Side-chain edits to a minibinder against a Flavobacteriaceae ATPase

The surface that the binder covered on this Flavobacteriaceae ATPase was made of helices, neighboring strands and short loops, with aromatic and aliphatic side chains lying among acidic ones. The binder was a helical miniprotein of 63 residues. All structures here were modeled, so every effect on binding should be read as a prediction rather than a measurement.

Target sequence: MESTDNSIVIQQIFDKPINIVWEAISNPKQMQQWFFEQIEDFKPEIGFKTSFVVTVEDRIYTHLWELTDVIPQKKIVYNWKYLEHQGNANVIFELFEVENKTKLVLTNLGLESFPNNIPEFTHQSCVDGWNYFIKNSLKNYLSQ

Starting binder sequence: LERYLRAFAPFFTPEQQARLRRQAEAWFAENGEATPESLRRFFRENPSSIFQRAKVHRWLAAQ

At the start, Ile50 and Phe51 of the binder's fourth helix lay against a largely aromatic patch, while its Arg19, Arg44, Arg53 and Arg58 paired with target carboxylates. Each variant was compared with the working design, the best one up to that point.

The first variant was Trp27→Tyr + His57→Phe. Trp27, in the second helix, had no lasting target contact, and His57, in the fourth, rested on the target's Glu57. The predicted outcome for binding was an improvement. Tyr27 also stayed clear of the target, while Phe57 covered both Val56 and Glu57, plausibly because a nonpolar ring suits valine. Elsewhere, binder Pro10 gained a backbone hydrogen bond to Tyr132, and binder Arg53 lost Val56 and its salt bridge to Glu57. Neither edit could be credited alone, and both entered the working design.

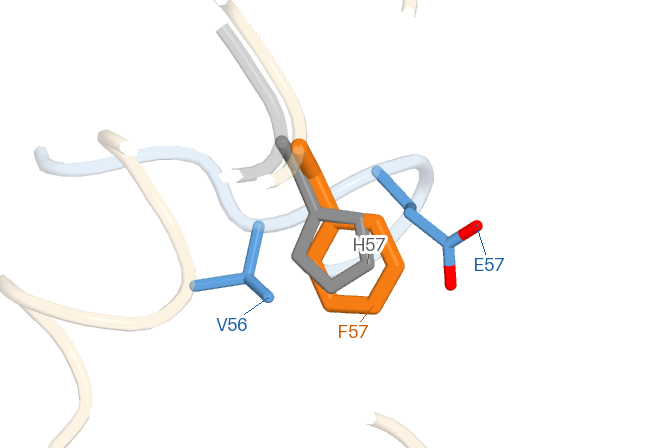
His57→Phe beside target Val56 and Glu57, with the old side chain gray, the new one orange and target residues blue. The close-ups each come from a single predicted structure, whose polar contacts are dashed; the text goes by what most predictions agree on, which may be fewer bonds.

Phe11→Leu + Pro47→Lys changed loop residues that only grazed the target, Phe11 at Tyr132 and Pro47 at Thr122, Ser125 and Asp128. This form was predicted to grip far less tightly. Leu11 still brushed Tyr132 and Lys47 made a backbone hydrogen bond to Ser125, but Pro10's bond disappeared. Proline restricts the backbone, so removing it may have loosened the loop leading into the fourth helix.

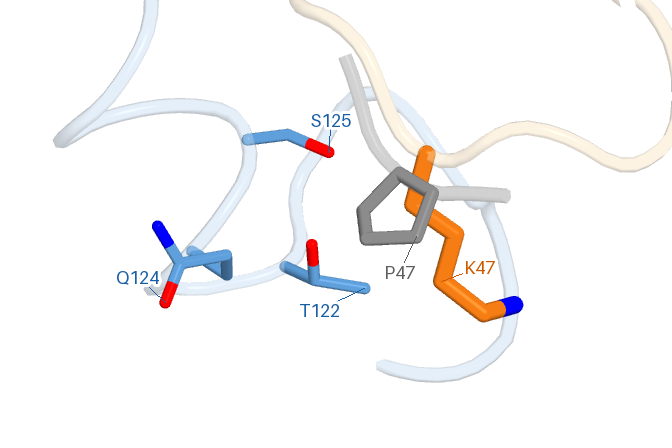
Pro47→Lys with target Thr122, Gln124 and Ser125.

Arg44→Ala + Ser49→Asn replaced a third-helix arginine paired with target Glu57 and a loop serine lying lightly against Glu120, Ser125 and Gly129. In the model, the edits appeared to compromise binding severely. Asn49 hydrogen-bonded to the Ser125 backbone and met Gly129, but Ala44 reached nothing, and binder Ile50 slipped off Val54 and Tyr82. The missing charge pair and disturbed packing probably outweighed the gains.

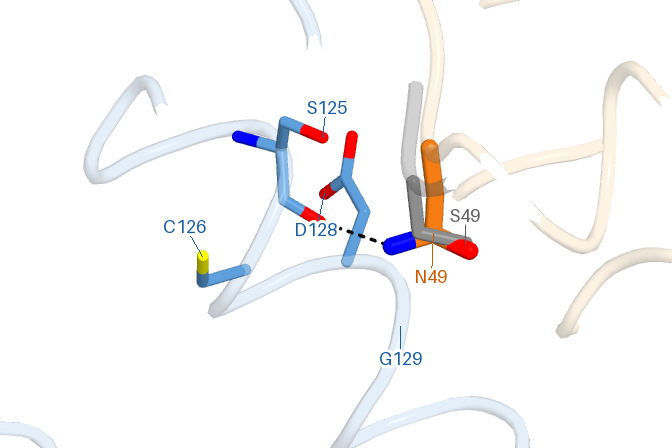
Ser49→Asn with target Ser125, Cys126, Asp128 and Gly129.

Phe11→Met + Gln16→Met revisited the ring near target Tyr132 and altered a second-helix glutamine that hydrogen-bonded to the Asp128 backbone. The computed result was a steep decline in binding. Met11 remained peripheral, while Met16 spread over Asp128, Asn131 and Tyr132. Methionine's side chain cannot donate a hydrogen bond, so broader contact may have been a poor trade for glutamine's amide.

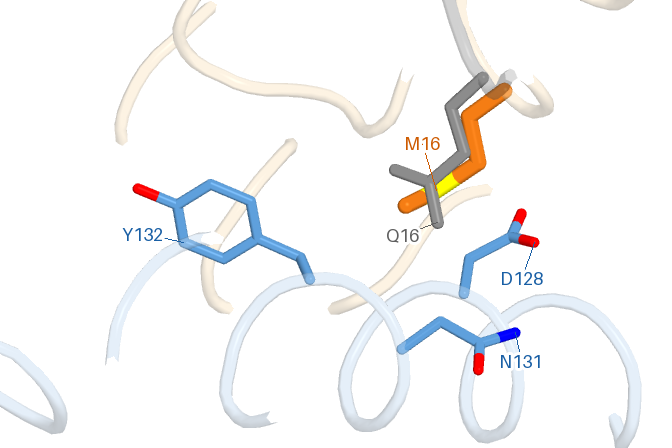
Gln16→Met with target Asp128, Asn131 and Tyr132.

In Arg19→Glu + Arg44→Leu, the old residues had formed salt bridges with target Asp128 and Glu57, respectively. The modeled grip was much weaker. Glu19 lost contact and Leu44 scarcely reached Glu57, although binder Arg40 took up a bridge to it. Stripping positive charge from a binder facing acidic residues was the likely cost.

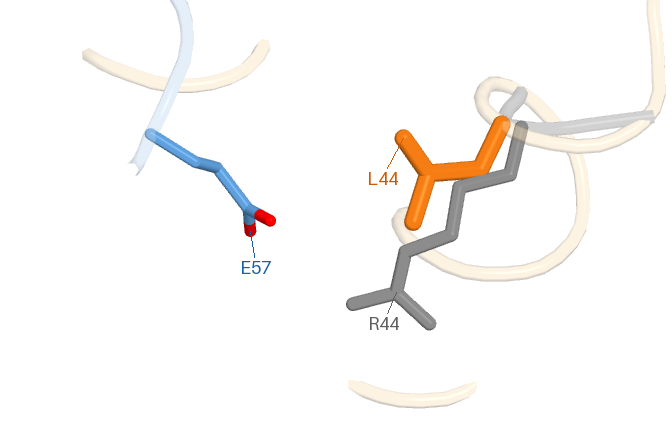
Arg44→Leu with target Glu57.

Pro47→Leu + Ile50→Asn combined the lightly touching loop proline with an isoleucine nestled among target Val54, Tyr61, Tyr82 and Glu120. Predicted binding suffered greatly. The variant could not be placed reliably on the target, so its contacts were unknown. A polar amide would be costly to bury in that mostly hydrophobic pocket, though losing proline may also have mattered.

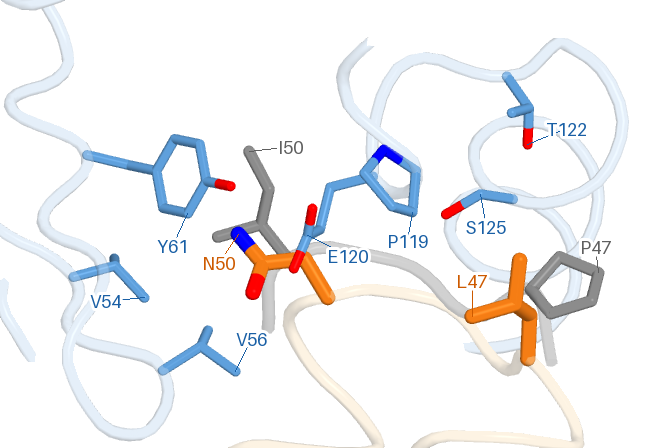
Ile50→Asn + Pro47→Leu with target residues including Val54, Tyr61, Pro119 and Glu120.

Next came Phe11→Val + Gln52→Thr. Phe11 skimmed target Tyr132, and Gln52, in the fourth helix, skimmed Asp128, Gly129 and Tyr132. The expected outcome for binding was a decline. Val11 kept its faint contact and Thr52 had none, differences too small to explain the result. Threonine's branching suits helices poorly, and Phe11 may have supported the binder's own fold.

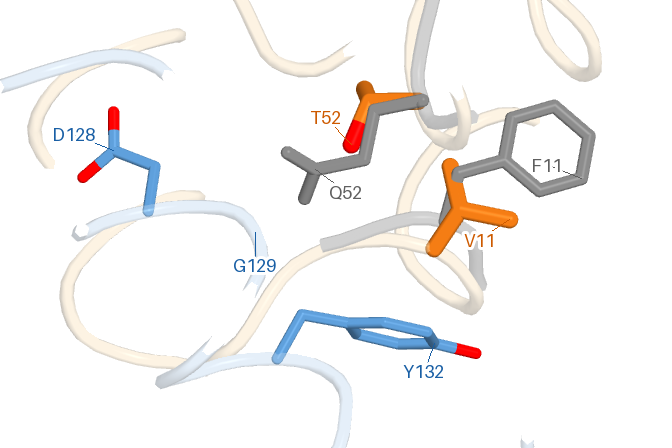
Gln52→Thr + Phe11→Val with target Asp128, Gly129 and Tyr132.

Gln52→Asn + Ala54→Lys shortened that glutamine and enlarged a fourth-helix alanine lying just within reach of target Val54, Thr55 and Val56. This form was predicted to hold on far more weakly. No dependable binding position emerged. Lysine may have been too long and charged for the space against the strand, but a cost from asparagine could not be excluded.

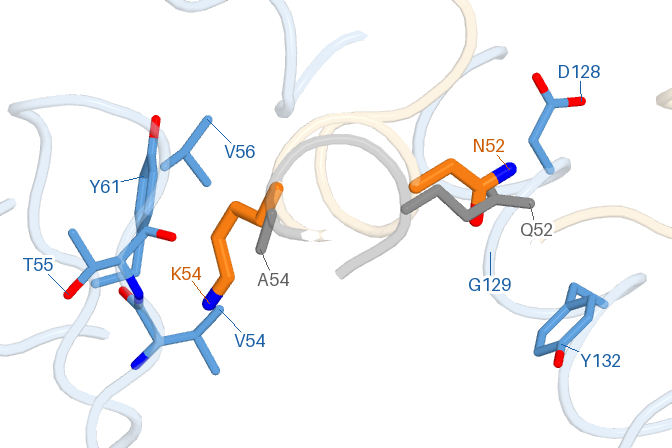
Ala54→Lys + Gln52→Asn laid onto the earlier design's pose, with target residues including Val54, Thr55, Val56 and Tyr132.

Thr13→His + Arg44→Gly altered a loop threonine resting on target Tyr132 and the arginine bridging to Glu57. The pair appeared to compromise modeled binding. His13 extended across Asn131, Tyr132 and Asn136, while Gly44 touched nothing and binder Arg40 again paired with Glu57. That substitute bridge seemingly could not make up for the original, and glycine also tends to destabilize helices.

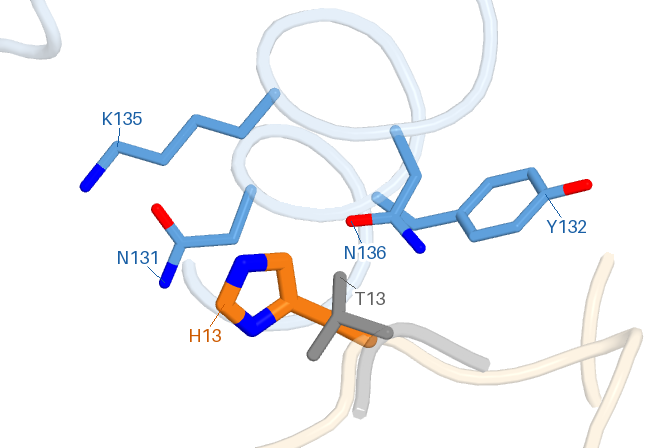
Thr13→His with target Asn131, Tyr132, Lys135 and Asn136.

Arg40→Tyr + Ile50→Leu changed a third-helix arginine at the fringe of target Glu57 and the isoleucine in the hydrophobic pocket. The predicted effect was a drop in binding. Tyr40 lay against Glu57, and Leu50 kept the pocket contacts while adding Val56 and His63, although Pro10's hydrogen bond was lost. More contact did not mean a better design; the pocket may prefer isoleucine's shape, or the charge at position 40 may have helped.

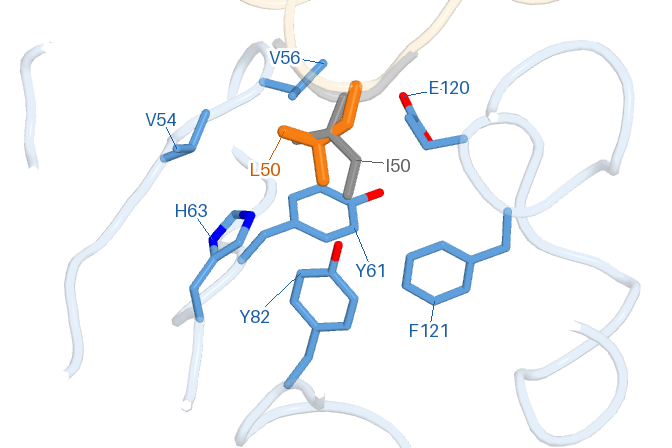
Ile50→Leu with target Val54, Val56, Tyr61, His63, Tyr82, Glu120 and Phe121.

With Phe12→Thr + Arg44→Glu, the residues replaced were a loop ring grazing target Tyr132 and Asn136 and the arginine paired with Glu57. The computed grip was far looser. Thr12 made a backbone hydrogen bond to Asn136, but Glu44 put a negative charge beside Glu57, and binder Arg58 lost its bridge to Glu37. Turning attraction into repulsion probably contributed.

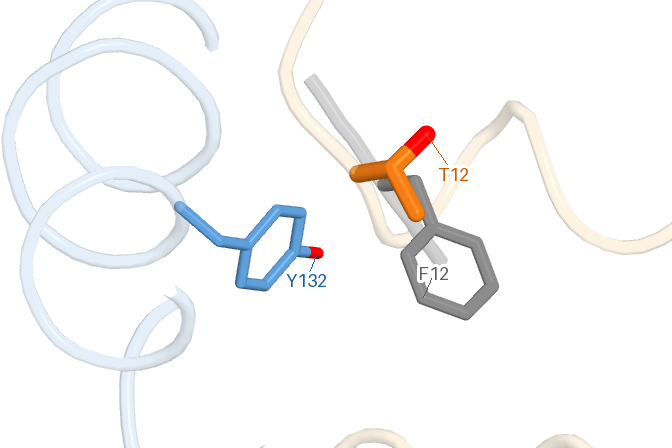
Phe12→Thr with target Tyr132.

Pro10→Val + Arg40→Lys involved the loop residue whose backbone bonded to target Tyr132 and the arginine marginally near Glu57. The edits appeared neutral for predicted binding. Val10 kept the hydrogen bond, which needed no particular side chain, and Lys40 kept the positive charge and light contact. The working design, still the first variant, was retained.

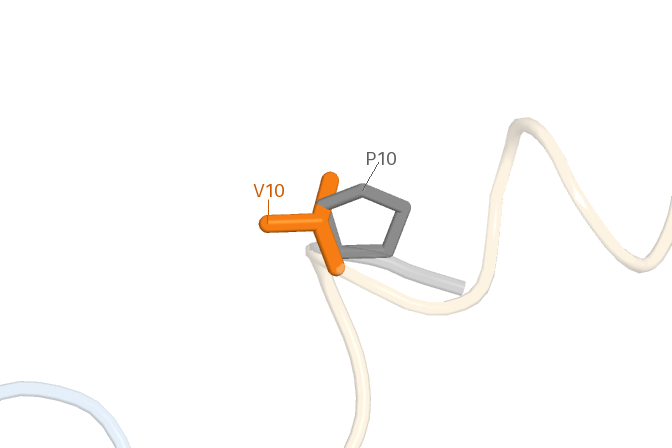
Pro10→Val, with no target residue close enough to be drawn.

Glu45→Lys + Ser48→Trp changed a third-helix residue with no regular target contact and a loop serine whose backbone bonded to target Ser125. The modeled outcome was improved binding. Trp48 preserved that bond and settled against Asp128, while binder Thr13 gained Asn136. Lys45 stayed off the interface. The larger ring may have helped by covering more surface, or the charge reversal by complementing an acidic target. Both edits were carried forward.

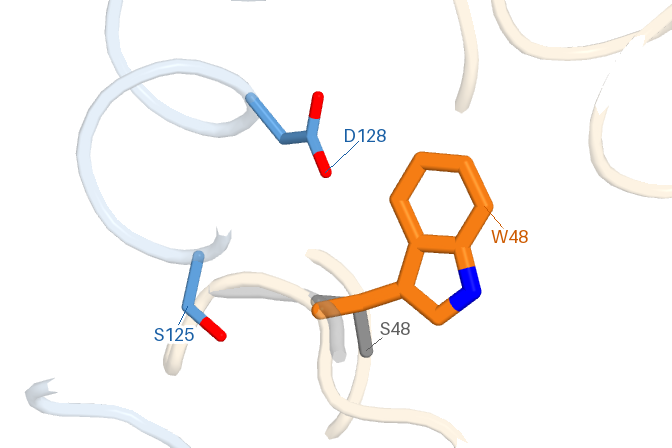
Ser48→Trp with target Ser125 and Asp128.

Arg44→Tyr + Pro47→Ile replaced the partner of target Glu57 and the proline, which now rested on Pro119. This form was expected to grip much less tightly. Tyr44 lay against Arg59 instead, Ile47 lost contact, and binder Thr13 left Tyr132 and Asn136, despite new contacts for Trp48. Every variant lacking Arg44 or Pro47 had fared worse, which suggested that both mattered, although neither was changed alone.

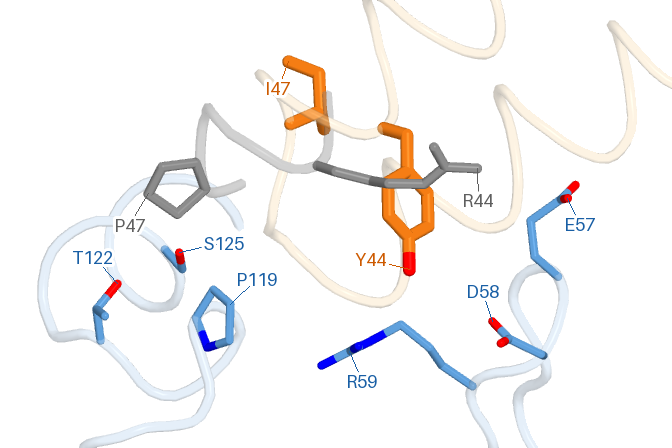
Arg44→Tyr + Pro47→Ile with target residues including Glu57, Arg59, Pro119 and Ser125.

In Ala18→Lys + Arg53→Met, the second-helix alanine had no persistent target contact, while the fourth-helix arginine formed a salt bridge with Glu120 but sat near the target's positive Arg59. The pair appeared to boost computed binding. Met53 fitted against Val56 and Glu120, binder Ile50 picked up Phe121, and Lys18 remained away from the target. Nonpolar packing and relief from repulsion may have repaid the lost bridge, though Lys18 could have contributed. Both edits joined the working design.

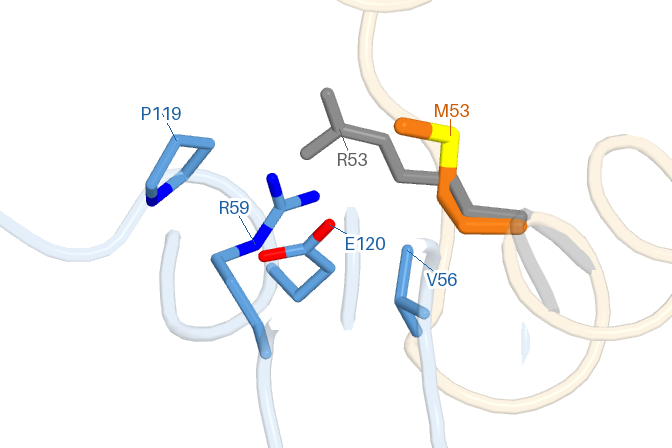
Arg53→Met with target Val56, Arg59, Pro119 and Glu120.

Trp48→Phe + Phe51→Val shrank the ring at target Ser125 and Asp128 and the ring against Phe36, Tyr132 and Phe133. Predicted binding was essentially unchanged. Phe48 reproduced tryptophan's contacts, while Val51 kept Tyr132 and Phe133 but lost Phe36. Smaller hydrophobic residues seemed sufficient, perhaps helped by binder Gln52 moving onto Tyr132. These edits were not adopted.

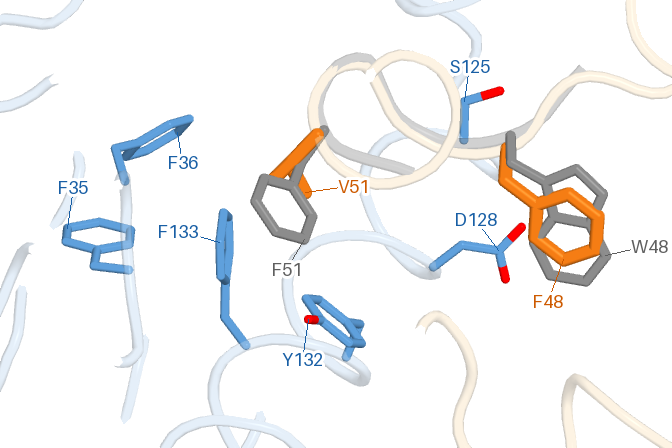
Phe51→Val + Trp48→Phe with target Phe35, Phe36, Ser125, Asp128, Tyr132 and Phe133.

The best design overall carried Ala18→Lys + Trp27→Tyr + Glu45→Lys + Ser48→Trp + Arg53→Met + His57→Phe. It was predicted to bind far better than the starting binder, with a confidently modeled interface.

Final binder sequence: LERYLRAFAPFFTPEQQKRLRRQAEAYFAENGEATPESLRRFFRKNPWSIFQMAKVFRWLAAQ

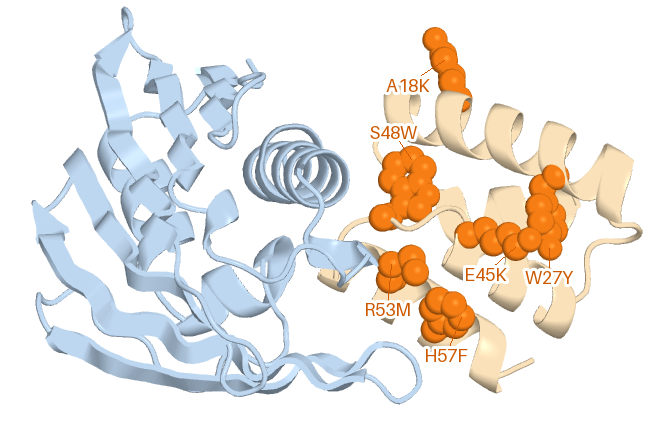
The final complex, with the target pale blue, the binder pale orange and side chains that differ from the start shown as orange spheres.

For this target, the predictions favored a hydrophobic center on the binder's fourth helix: isoleucine at 50 among target Val54, Tyr61, Tyr82 and Phe121, phenylalanine or valine at 51 against Tyr132 and Phe133, and Met53 and Phe57 over Val56. In the preceding loop they favored proline at 47 and an aromatic ring at 48. Around that center, the preferred binder offered positive charges to target acids, with Arg19 facing Asp128, Arg44 facing Glu57, and Lys55 and Arg58 facing Glu37. Binder Gln16 bonded to the Asp128 backbone, and Pro10 and Thr13 met Tyr132.

Because edits came in pairs, the warnings remained inferences. The predictions argued against acidic or uncharged replacements for the binder's Arg19 and Arg44, a polar residue at 50, a long charged one at 54, and a positive charge close to target Arg59. They also favored keeping the binder's Phe11, Phe12 and Gln52, despite how lightly these touched the target.